The starting design is a nanobody (VHH) of 120 residues, set against a bacterial phosphoribosyl-AMP cyclohydrolase.

Target sequence: MSTELSPEISALLKDPSALIPAIAQDIHSGEVLMLAYVNAQSLAATLATGRATYWSRSRNELWEKGATSGHTQLVHSIALDCDGDALLFKVEQTGAACHTGDRTCFHRNIEIAR

Starting design: EVQLVESGGRLVRTGGSLRLSCAASGLTEPFNSASWFRQAPGKEREVVADIVWKGGSTWHADFVKGRFTISRDNAKNTVYLQMNSLKPEDTAVYYCARLRLRLLGSSKHWGQGTQVTVSS

Backbone model:
Amino acid sequence: MSTELSPEISALLKDPSALIPAIAQDIHSGEVLMLAYVNAQSLAATLATGRATYWSRSRNELWEKGATSGHTQLVHSIALDCDGDALLFKVEQTGAACHTGDRTCFHRNIEIAR
Amino acid sequence: EVQLVESGGRLVRTGGSLRLSCAASGLTEPFNSASWFRQAPGKEREVVADIVWKGGSTWHADFVKGRFTISRDNAKNTVYLQMNSLKPEDTAVYYCARLRLRLLGSSKHWGQGTQVTVSS
């Protein structure tokens, strides 16, 4: 089974050999859920399956979001930024996006001094 | 023009079984996946099950795990949802969806829905 990026898609990326940040945004609420990284392999898997698949830097492996927990991200669309080095995944998020159980990973606020 | 037609929704008693079907026509492009969603009165639409078209990998939401099974028939271009051990809380309109995911141009196609009502 092939999970290769097509040449057409590879040509769109600034550097197809680099890790690329991918932001997941809830398609219904518009909330930014999390930021993770993809490489060519994980992006190809995402495009093939419609299930958000990232590259785990700490584990050095593919990471299909929610494969164990069931808190999946079914990808509705993918956008590439103007420089070709960042991605936006608009997703149907089941349950919590964050391993803490929070809906988003951006739930710890840093207060700005007055 | 892609058309998805759900069928099989009806009134059933608690503990009963039901099989939903979703036939696709007008397909000129490959799909990545097919899904079942449901929407109960006053609630948001939620994903019930998903199947990756190539290879057939399935996923089921926890609230239906062990009771519902998604499957597909490639030759008929049809996706199914086998629903067993039905509960009143399974009452909803069930929608099928097909996803064609592309960088810079995805599309998702929805059916019109089929009503499932589970009586106590």

Every structure and binding outcome here comes from computation, not measurement. Residues are numbered sequentially along each chain, without an antibody numbering scheme.

The binder's CDR3 loop lays Leu101 and Leu103 on a nonpolar patch where target helices (Ile9, Leu12, Leu47) meet a strand (Val75 to Ile78). CDR2 gathers around target Arg51, CDR1 reaches the helix at target Leu47 and Ala48, and framework residues Phe37 and Val47 touch target Glu92 and Leu74. Each variant edits the best design so far, initially this one.

## Variant 1

Problem: Binder Ser57 hydrogen-bonds through its backbone to target Arg51, and Leu101 nestles among target Thr46, Leu47, Val75, Ser77 and Ile78. What do S57E and L101F do?

Solution: The modelled interaction gets weaker, and no reliable placement emerges. Phenylalanine may be too bulky for the leucine's niche, though the new acid could also be responsible.

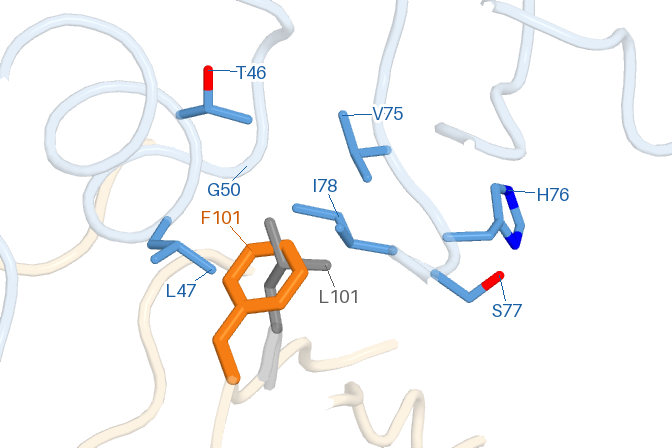
L101F beside target Leu47, Val75 and Ile78, with the old side chain gray, the new one orange and target residues blue. Throughout, dashed lines are the polar contacts of just the one model drawn; the description keeps to bonds found in a majority of the models.

## Variant 2

Problem: In CDR1, Asn32 hydrogen-bonds to the target backbone at Leu47 and Ala48. In CDR2, Thr58 only grazes target Arg51. How do N32M and T58D fare?

Solution: Computed binding goes down, leaving the pose uncertain. Methionine cannot donate hydrogen bonds as asparagine's amide does, a plausible cost that cannot be separated from the effect of T58D.

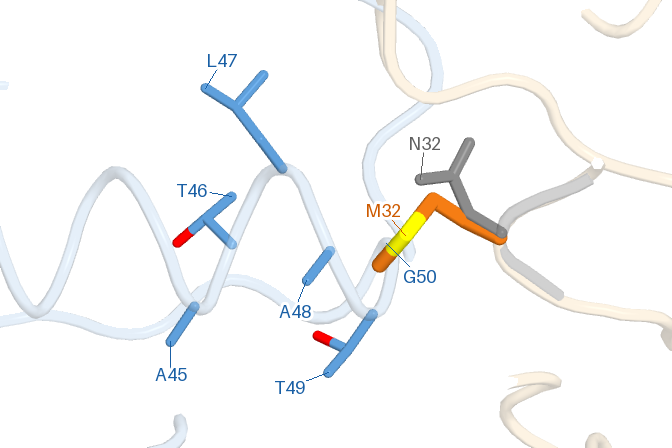
N32M near target Leu47, Ala48 and Thr49.

## Variant 3

Problem: Gly55 in CDR2 has no lasting contact, while Lys108 in CDR3 rests against target His76. What follows from G55S and K108R?

Solution: The modelled interface improves, making this the best design so far. Arg108 keeps the packing and hydrogen-bonds to target His76 and the Val75 backbone, while binder Trp59 gains a bond to the backbone of target Gly70. Ser55 finds no steady partner, so arginine's broad, donor-rich tip is the likelier contributor, although neither edit is tested alone.

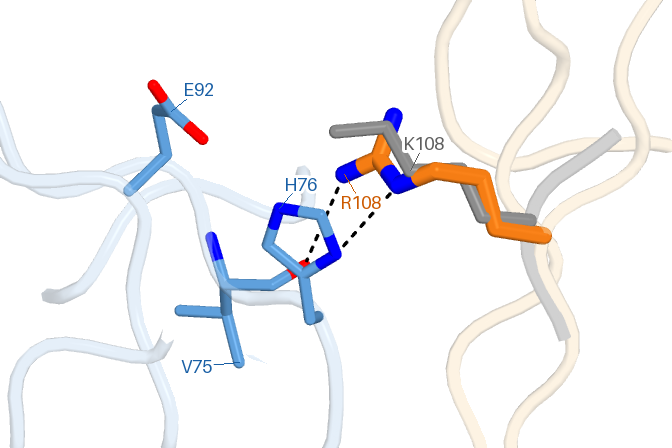
K108R with target Val75, His76 and Glu92.

## Variant 4

Problem: Asp50 in CDR2 forms a salt bridge with target Arg51 and touches Leu74. Ser106 in CDR3 lies against target Ser77. What happens with D50G and S106D?

Solution: This variant is predicted to bind much worse and has no dependable pose. Glycine removes the charge that pairs with Arg51, and aspartate may be costly to bury against the target strand.

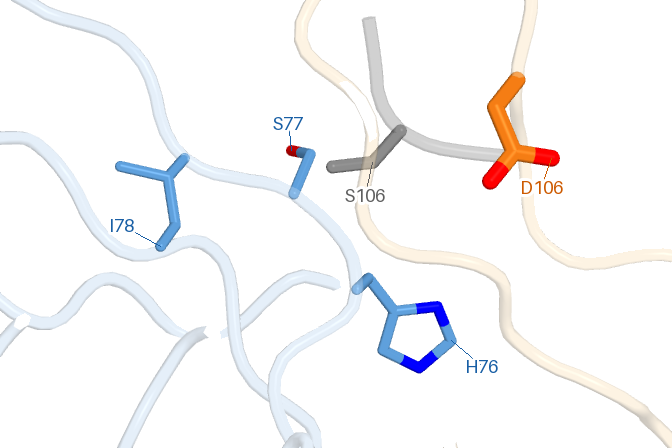
S106D beside target His76, Ser77 and Ile78.

## Variant 5

Problem: Binder Asn32 bonds to the backbone of target Leu47 and Ala48, and Ser57 bonds to target Arg51. What is the effect of N32F and S57D?

Solution: The modelled interface deteriorates sharply, and its contacts cannot be trusted. Both edits remove a side-chain hydrogen-bond donor, which may loosen CDR1 and CDR2 together.

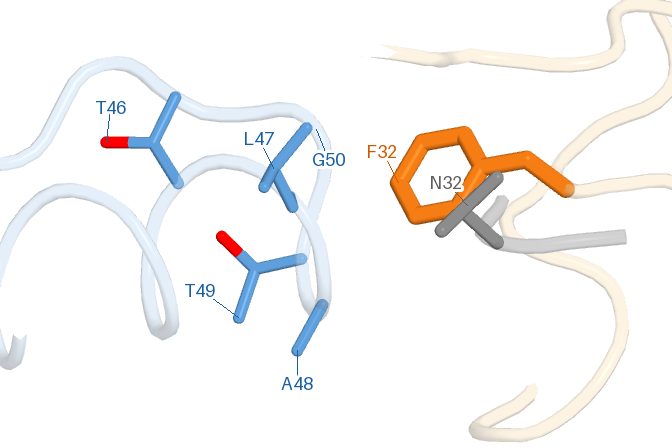
N32F with the target stretch from Thr46 to Gly50.

## Variant 6

Problem: Ser33 in CDR1 just brushes target Thr49, and binder Ser57 holds target Arg51. How does pairing S33R with S57D turn out?

Solution: Computed binding goes down, with no settled placement. An acid at 57 might seem a natural partner for Arg51, yet every variant carrying one loses. It may sit poorly with Asp50 already engaging that arginine, though a second edit clouds each case.

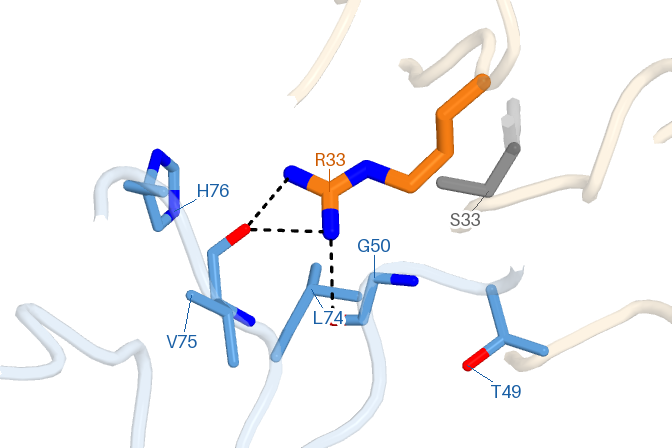
S33R near target Thr49, Gly50 and Leu74.

## Variant 7

Problem: Ala34 in CDR1 makes no steady contact, and Arg102 in CDR3 only skims target Leu47 and Ile78. What comes of A34S and R102G?

Solution: The modelled interaction gets stronger, and both edits are kept. Neither residue gains contacts, but others shift. Binder Phe37 meets target His76, Leu104 meets target Leu12, and Trp59 trades its Gly70 bond and its packing against Thr72 and Thr94 for contact with target Glu92. Glycine's flexibility may help CDR3 settle, though Ser34 could contribute too.

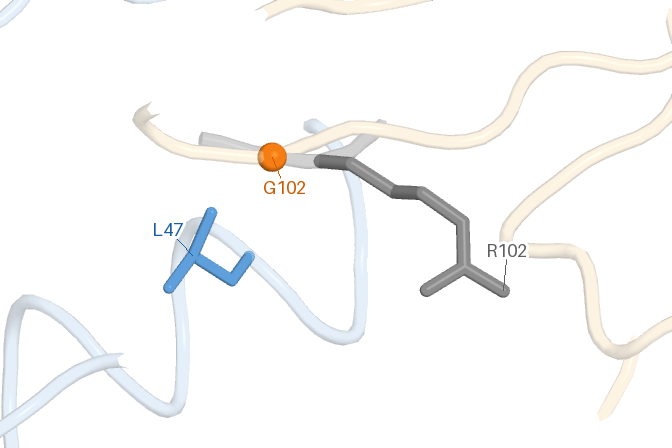
R102G next to target Leu47.

## Variant 8

Problem: Val52 in CDR2 touches target Thr49 and Arg51, while Leu103 in CDR3 sits among target Ile9, Leu12, Leu43 and Ile78. What do V52T and L103D bring?

Solution: Computed binding goes down steeply, and the binder finds no convincing position. Aspartate would have to shed water without gaining a polar partner in this oily patch, which probably matters more than the similarly sized threonine.

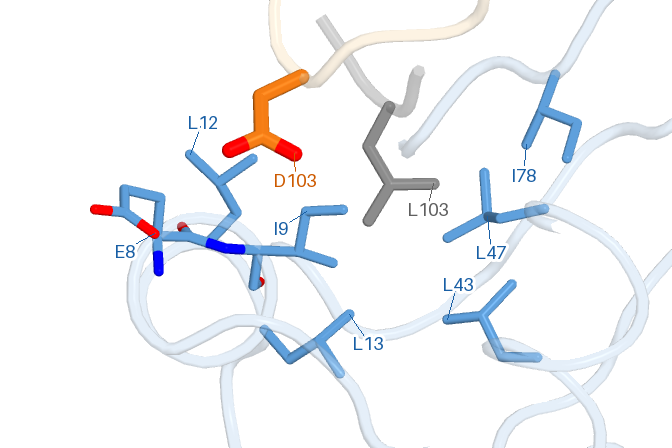
L103D among target Ile9, Leu12, Leu43 and Ile78.

## Variant 9

Problem: Within CDR3, Gly102 lightly touches target Leu47 and Ile78, and Ser107 has no regular partner. Where do G102R and S107E lead?

Solution: The modelled interaction gets much weaker, although contacts at both positions are unchanged. Binder Phe37 leaves target His76, Trp59 moves from target Glu92 back to Gly70 and Thr72, and Asn32 picks up target Thr49. This partial reversal of variant 7 suggests that position 102 influences the overall seating, but Glu107 may share the blame.

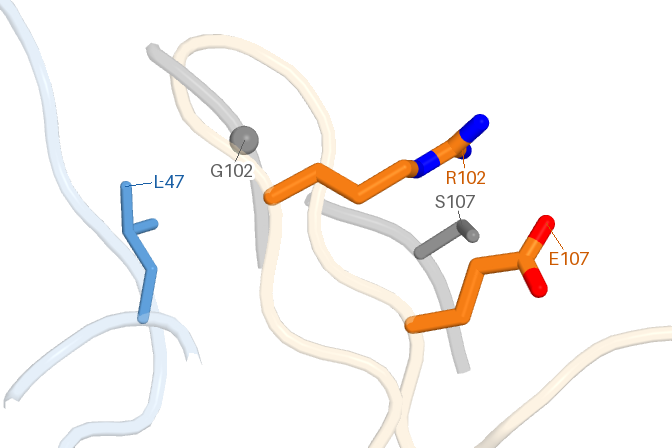
G102R and S107E, shown with target Leu47.

## Variant 10

Problem: Binder Thr58 is at the fringe of target Arg51, and Leu101 fits against target Leu47, Val75, Ser77 and Ile78. How does the design respond to T58Y and L101I?

Solution: It is predicted to bind far worse, with no clear pose. Isoleucine is as nonpolar as leucine but branches nearer the backbone, so shape may matter here. The large tyrosine is another possible cause.

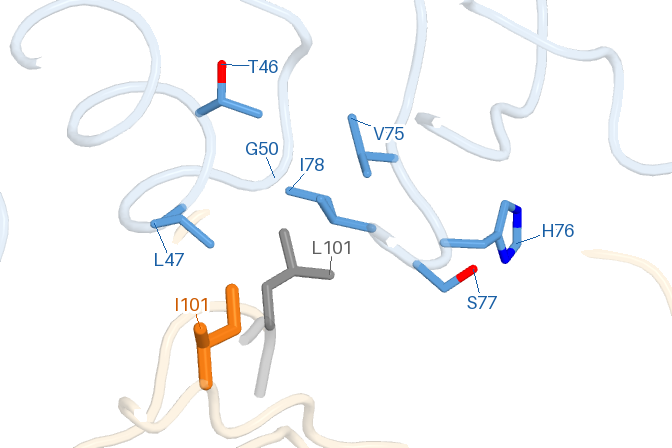
L101I with target Leu47, Val75, Ser77 and Ile78.

## Variant 11

Problem: Neither Glu29 in CDR1 nor Lys54 in CDR2 touches the target consistently. What results from E29G and K54E?

Solution: The modelled interface deteriorates. The new residues also lack steady contacts, and binder Trp59 merely adds packing against target Thr72. The contacts do not explain this loss.

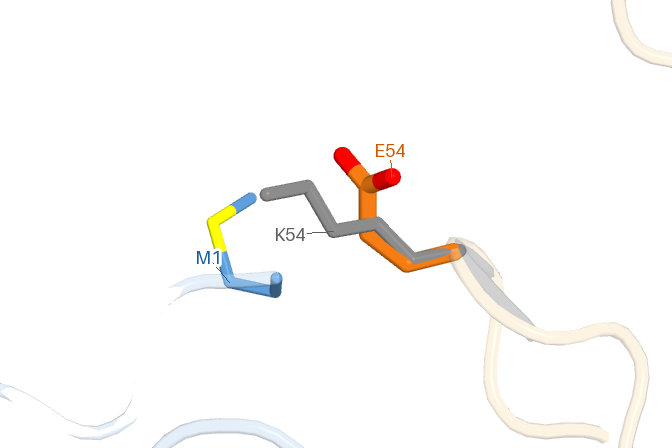
K54E, shown with target Met1.

## Variant 12

Problem: Trp59 in CDR2 hydrogen-bonds to target Thr72 and Thr94 and leans on Leu74 and Glu92. Binder Arg108 bonds to target His76. What do W59Q and R108Q change?

Solution: Computed binding goes down a long way. Gln59 turns to target Arg51 and Glu64, and Gln108 touches His76 without bonding. Contacts shift elsewhere too, including a new salt bridge from binder Arg45 to target Glu92, but these apparently cannot replace the broad indole ring and the arginine's bond.

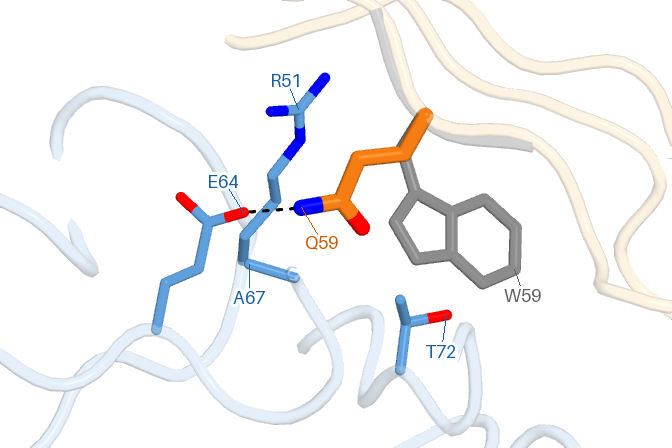
W59Q with target Arg51, Glu64, Ala67 and Thr72.

## Variant 13

Problem: Binder Leu103 occupies the patch around target Ile9 and Leu12, and Ser106 adjoins target Ser77. How do L103F and S106Y perform?

Solution: The modelled interface deteriorates badly, and no pose is well supported. Phenylalanine preserves nonpolar character, so the likelier trouble is that one or both rings crowd the fit of CDR3.

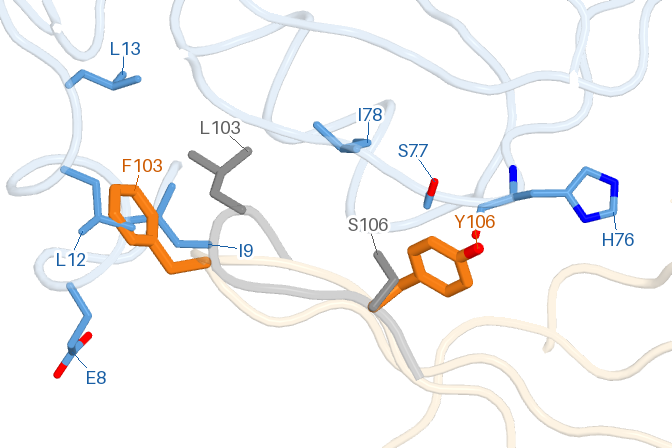
L103F and S106Y with target Ile9, Leu12, Ser77 and Ile78.

## Variant 14

Problem: Binder Ser106 and Arg108 meet the target strand at Ser77 and His76, respectively. What happens under S106N and R108L?

Solution: The modelled interaction gets far weaker, and the placement is unresolved. Leucine's side chain cannot hydrogen-bond to His76, and asparagine may need more room than the serine site offers.

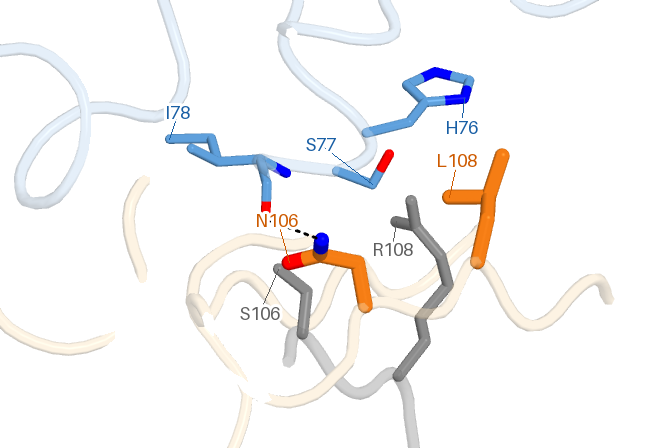
S106N and R108L along target His76, Ser77 and Ile78.

## Variant 15

Problem: Binder Val52 contacts target Thr49 and Arg51, and Ser106 contacts target Ser77. What is the result of V52A and S106A?

Solution: Much worse binding is predicted, without a trustworthy pose. Every replacement of Ser106, large or small, accompanies a big loss, hinting that its hydroxyl matters as well as its size. This pair cannot show what V52A does alone.

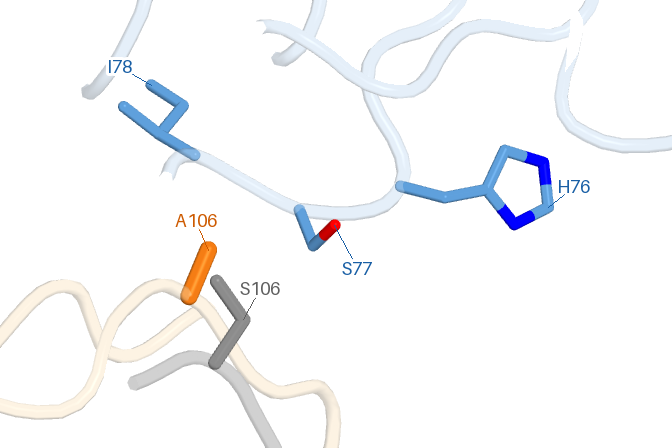
S106A facing target His76, Ser77 and Ile78.

## Variant 16

Problem: Binder Asp50 pairs with target Arg51 and touches Leu74, while Leu104 in CDR3 rests on target Leu12. What follows D50Y and L104I?

Solution: Computed binding goes down heavily, and the complex is poorly defined. As in variant 4, losing the small acid beside Arg51 is a plausible cause, though isoleucine could also disturb CDR3.

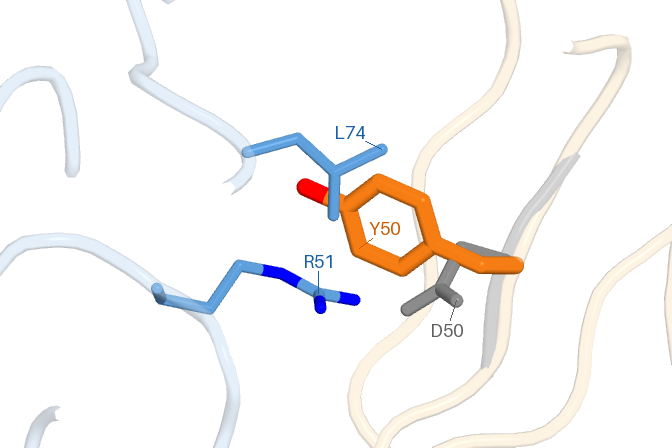
D50Y with target Arg51 and Leu74.

## Variant 17

Problem: Binder Leu101 lies between target Leu47 and the Val75 to Ile78 strand, while Gly102 hardly reaches the target. How do L101E and G102I fare?

Solution: The variant is predicted to bind far worse and cannot be placed reliably. Glutamate brings charge to a largely nonpolar site, and isoleucine restricts the backbone, so either could unseat the loop.

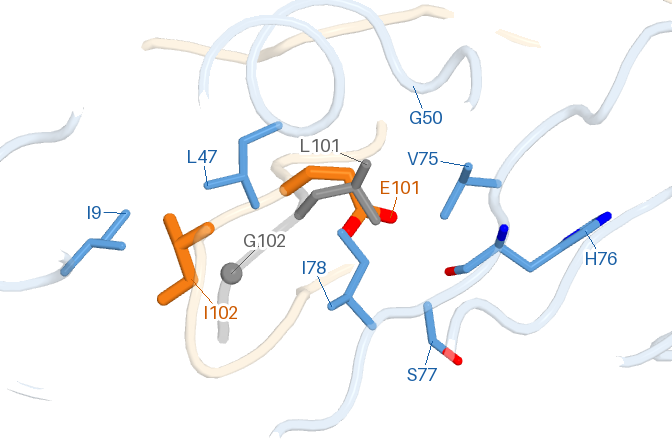
L101E and G102I near target Ile9, Leu47, Val75 and Ile78.

## Variant 18

Problem: In CDR2, Ile51 scarcely meets target Arg51, and Val52 presses on target Thr49 and Arg51. What do I51Q and V52A do?

Solution: Computed binding goes up, and this becomes the best design so far. Gln51 has no steady contact, and Ala52 retains only Thr49. However, target Arg51 gains a bond to the backbone of binder Thr58 and packing from Trp59, while binder Leu103 reaches target Leu13. The pair may let CDR2 reseat around Arg51. The result also points to S106A in variant 15, unless alanine at 52 depends on Gln51.

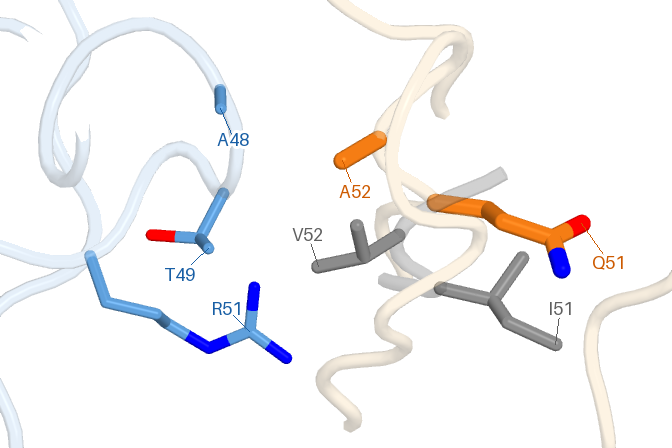
V52A and I51Q with target Ala48, Thr49 and Arg51.

## Variant 19

Problem: Binder Ala52 sits against target Thr49, and Arg108 now only grazes target His76. What is the effect of A52I and R108Y?

Solution: The modelled interface deteriorates greatly, leaving no credible pose. Isoleucine may crowd the reseated CDR2, or tyrosine may fit poorly beside His76.

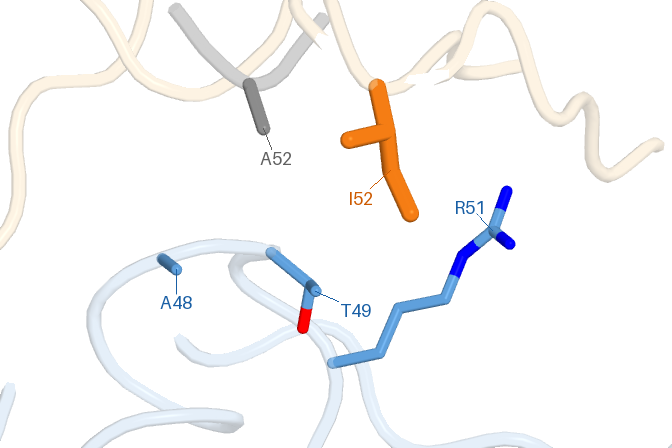
A52I beside target Ala48, Thr49 and Arg51.

## The final design

Variant 18 is the best overall, carrying A34S, I51Q, V52A, G55S, R102G and K108R. It is predicted to bind far better than the starting design, with moderate confidence in its modelled interface.

Final sequence: EVQLVESGGRLVRTGGSLRLSCAASGLTEPFNSSSWFRQAPGKEREVVADQAWKSGSTWHADFVKGRFTISRDNAKNTVYLQMNSLKPEDTAVYYCARLRLGLLGSSRHWGQGTQVTVSS

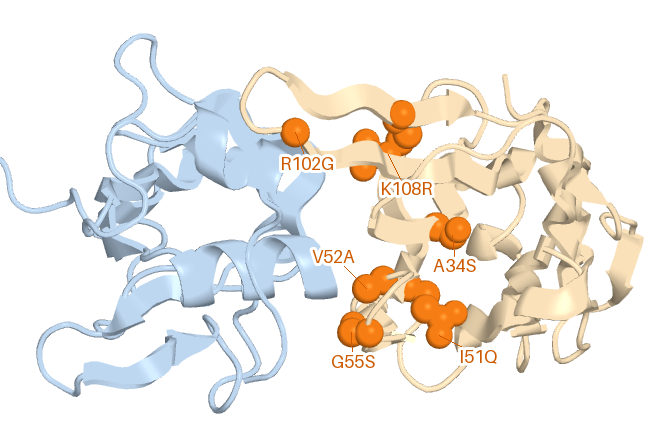
The whole final complex, with the target pale blue, the binder pale orange and side chains that differ from the start as orange spheres.

## What this target wants

Because the edits come in pairs, preferences at single positions are inferences. The predictions favor leucines at binder positions 101 and 103, the first between target Leu47 and the Val75 to Ile78 strand, the second in the nonpolar patch around target Ile9, Leu12, Leu43 and Leu80. They also favor a flexible glycine between these leucines, and serine at 106, which ends up hydrogen-bonded to the backbone of target Ile78. Arginine fares best at 108, although its final contact is slight.

Around target Arg51, the predictions favor Ser57 and the Thr58 backbone for hydrogen bonding, Trp59 for broad packing, and a small Ala52 together with Gln51. Binder Asp50 appears worth keeping, even though the final model shows it against target Leu74 without the earlier salt bridge. In CDR1, Asn32 supplies a polar link to the backbone of target Leu47.

The changes to avoid, on these predictions, are charges or aromatic rings at binder positions 101 and 103, acids at 57, nonpolar residues at 32, and replacement of Asp50, Trp59 or Ser106.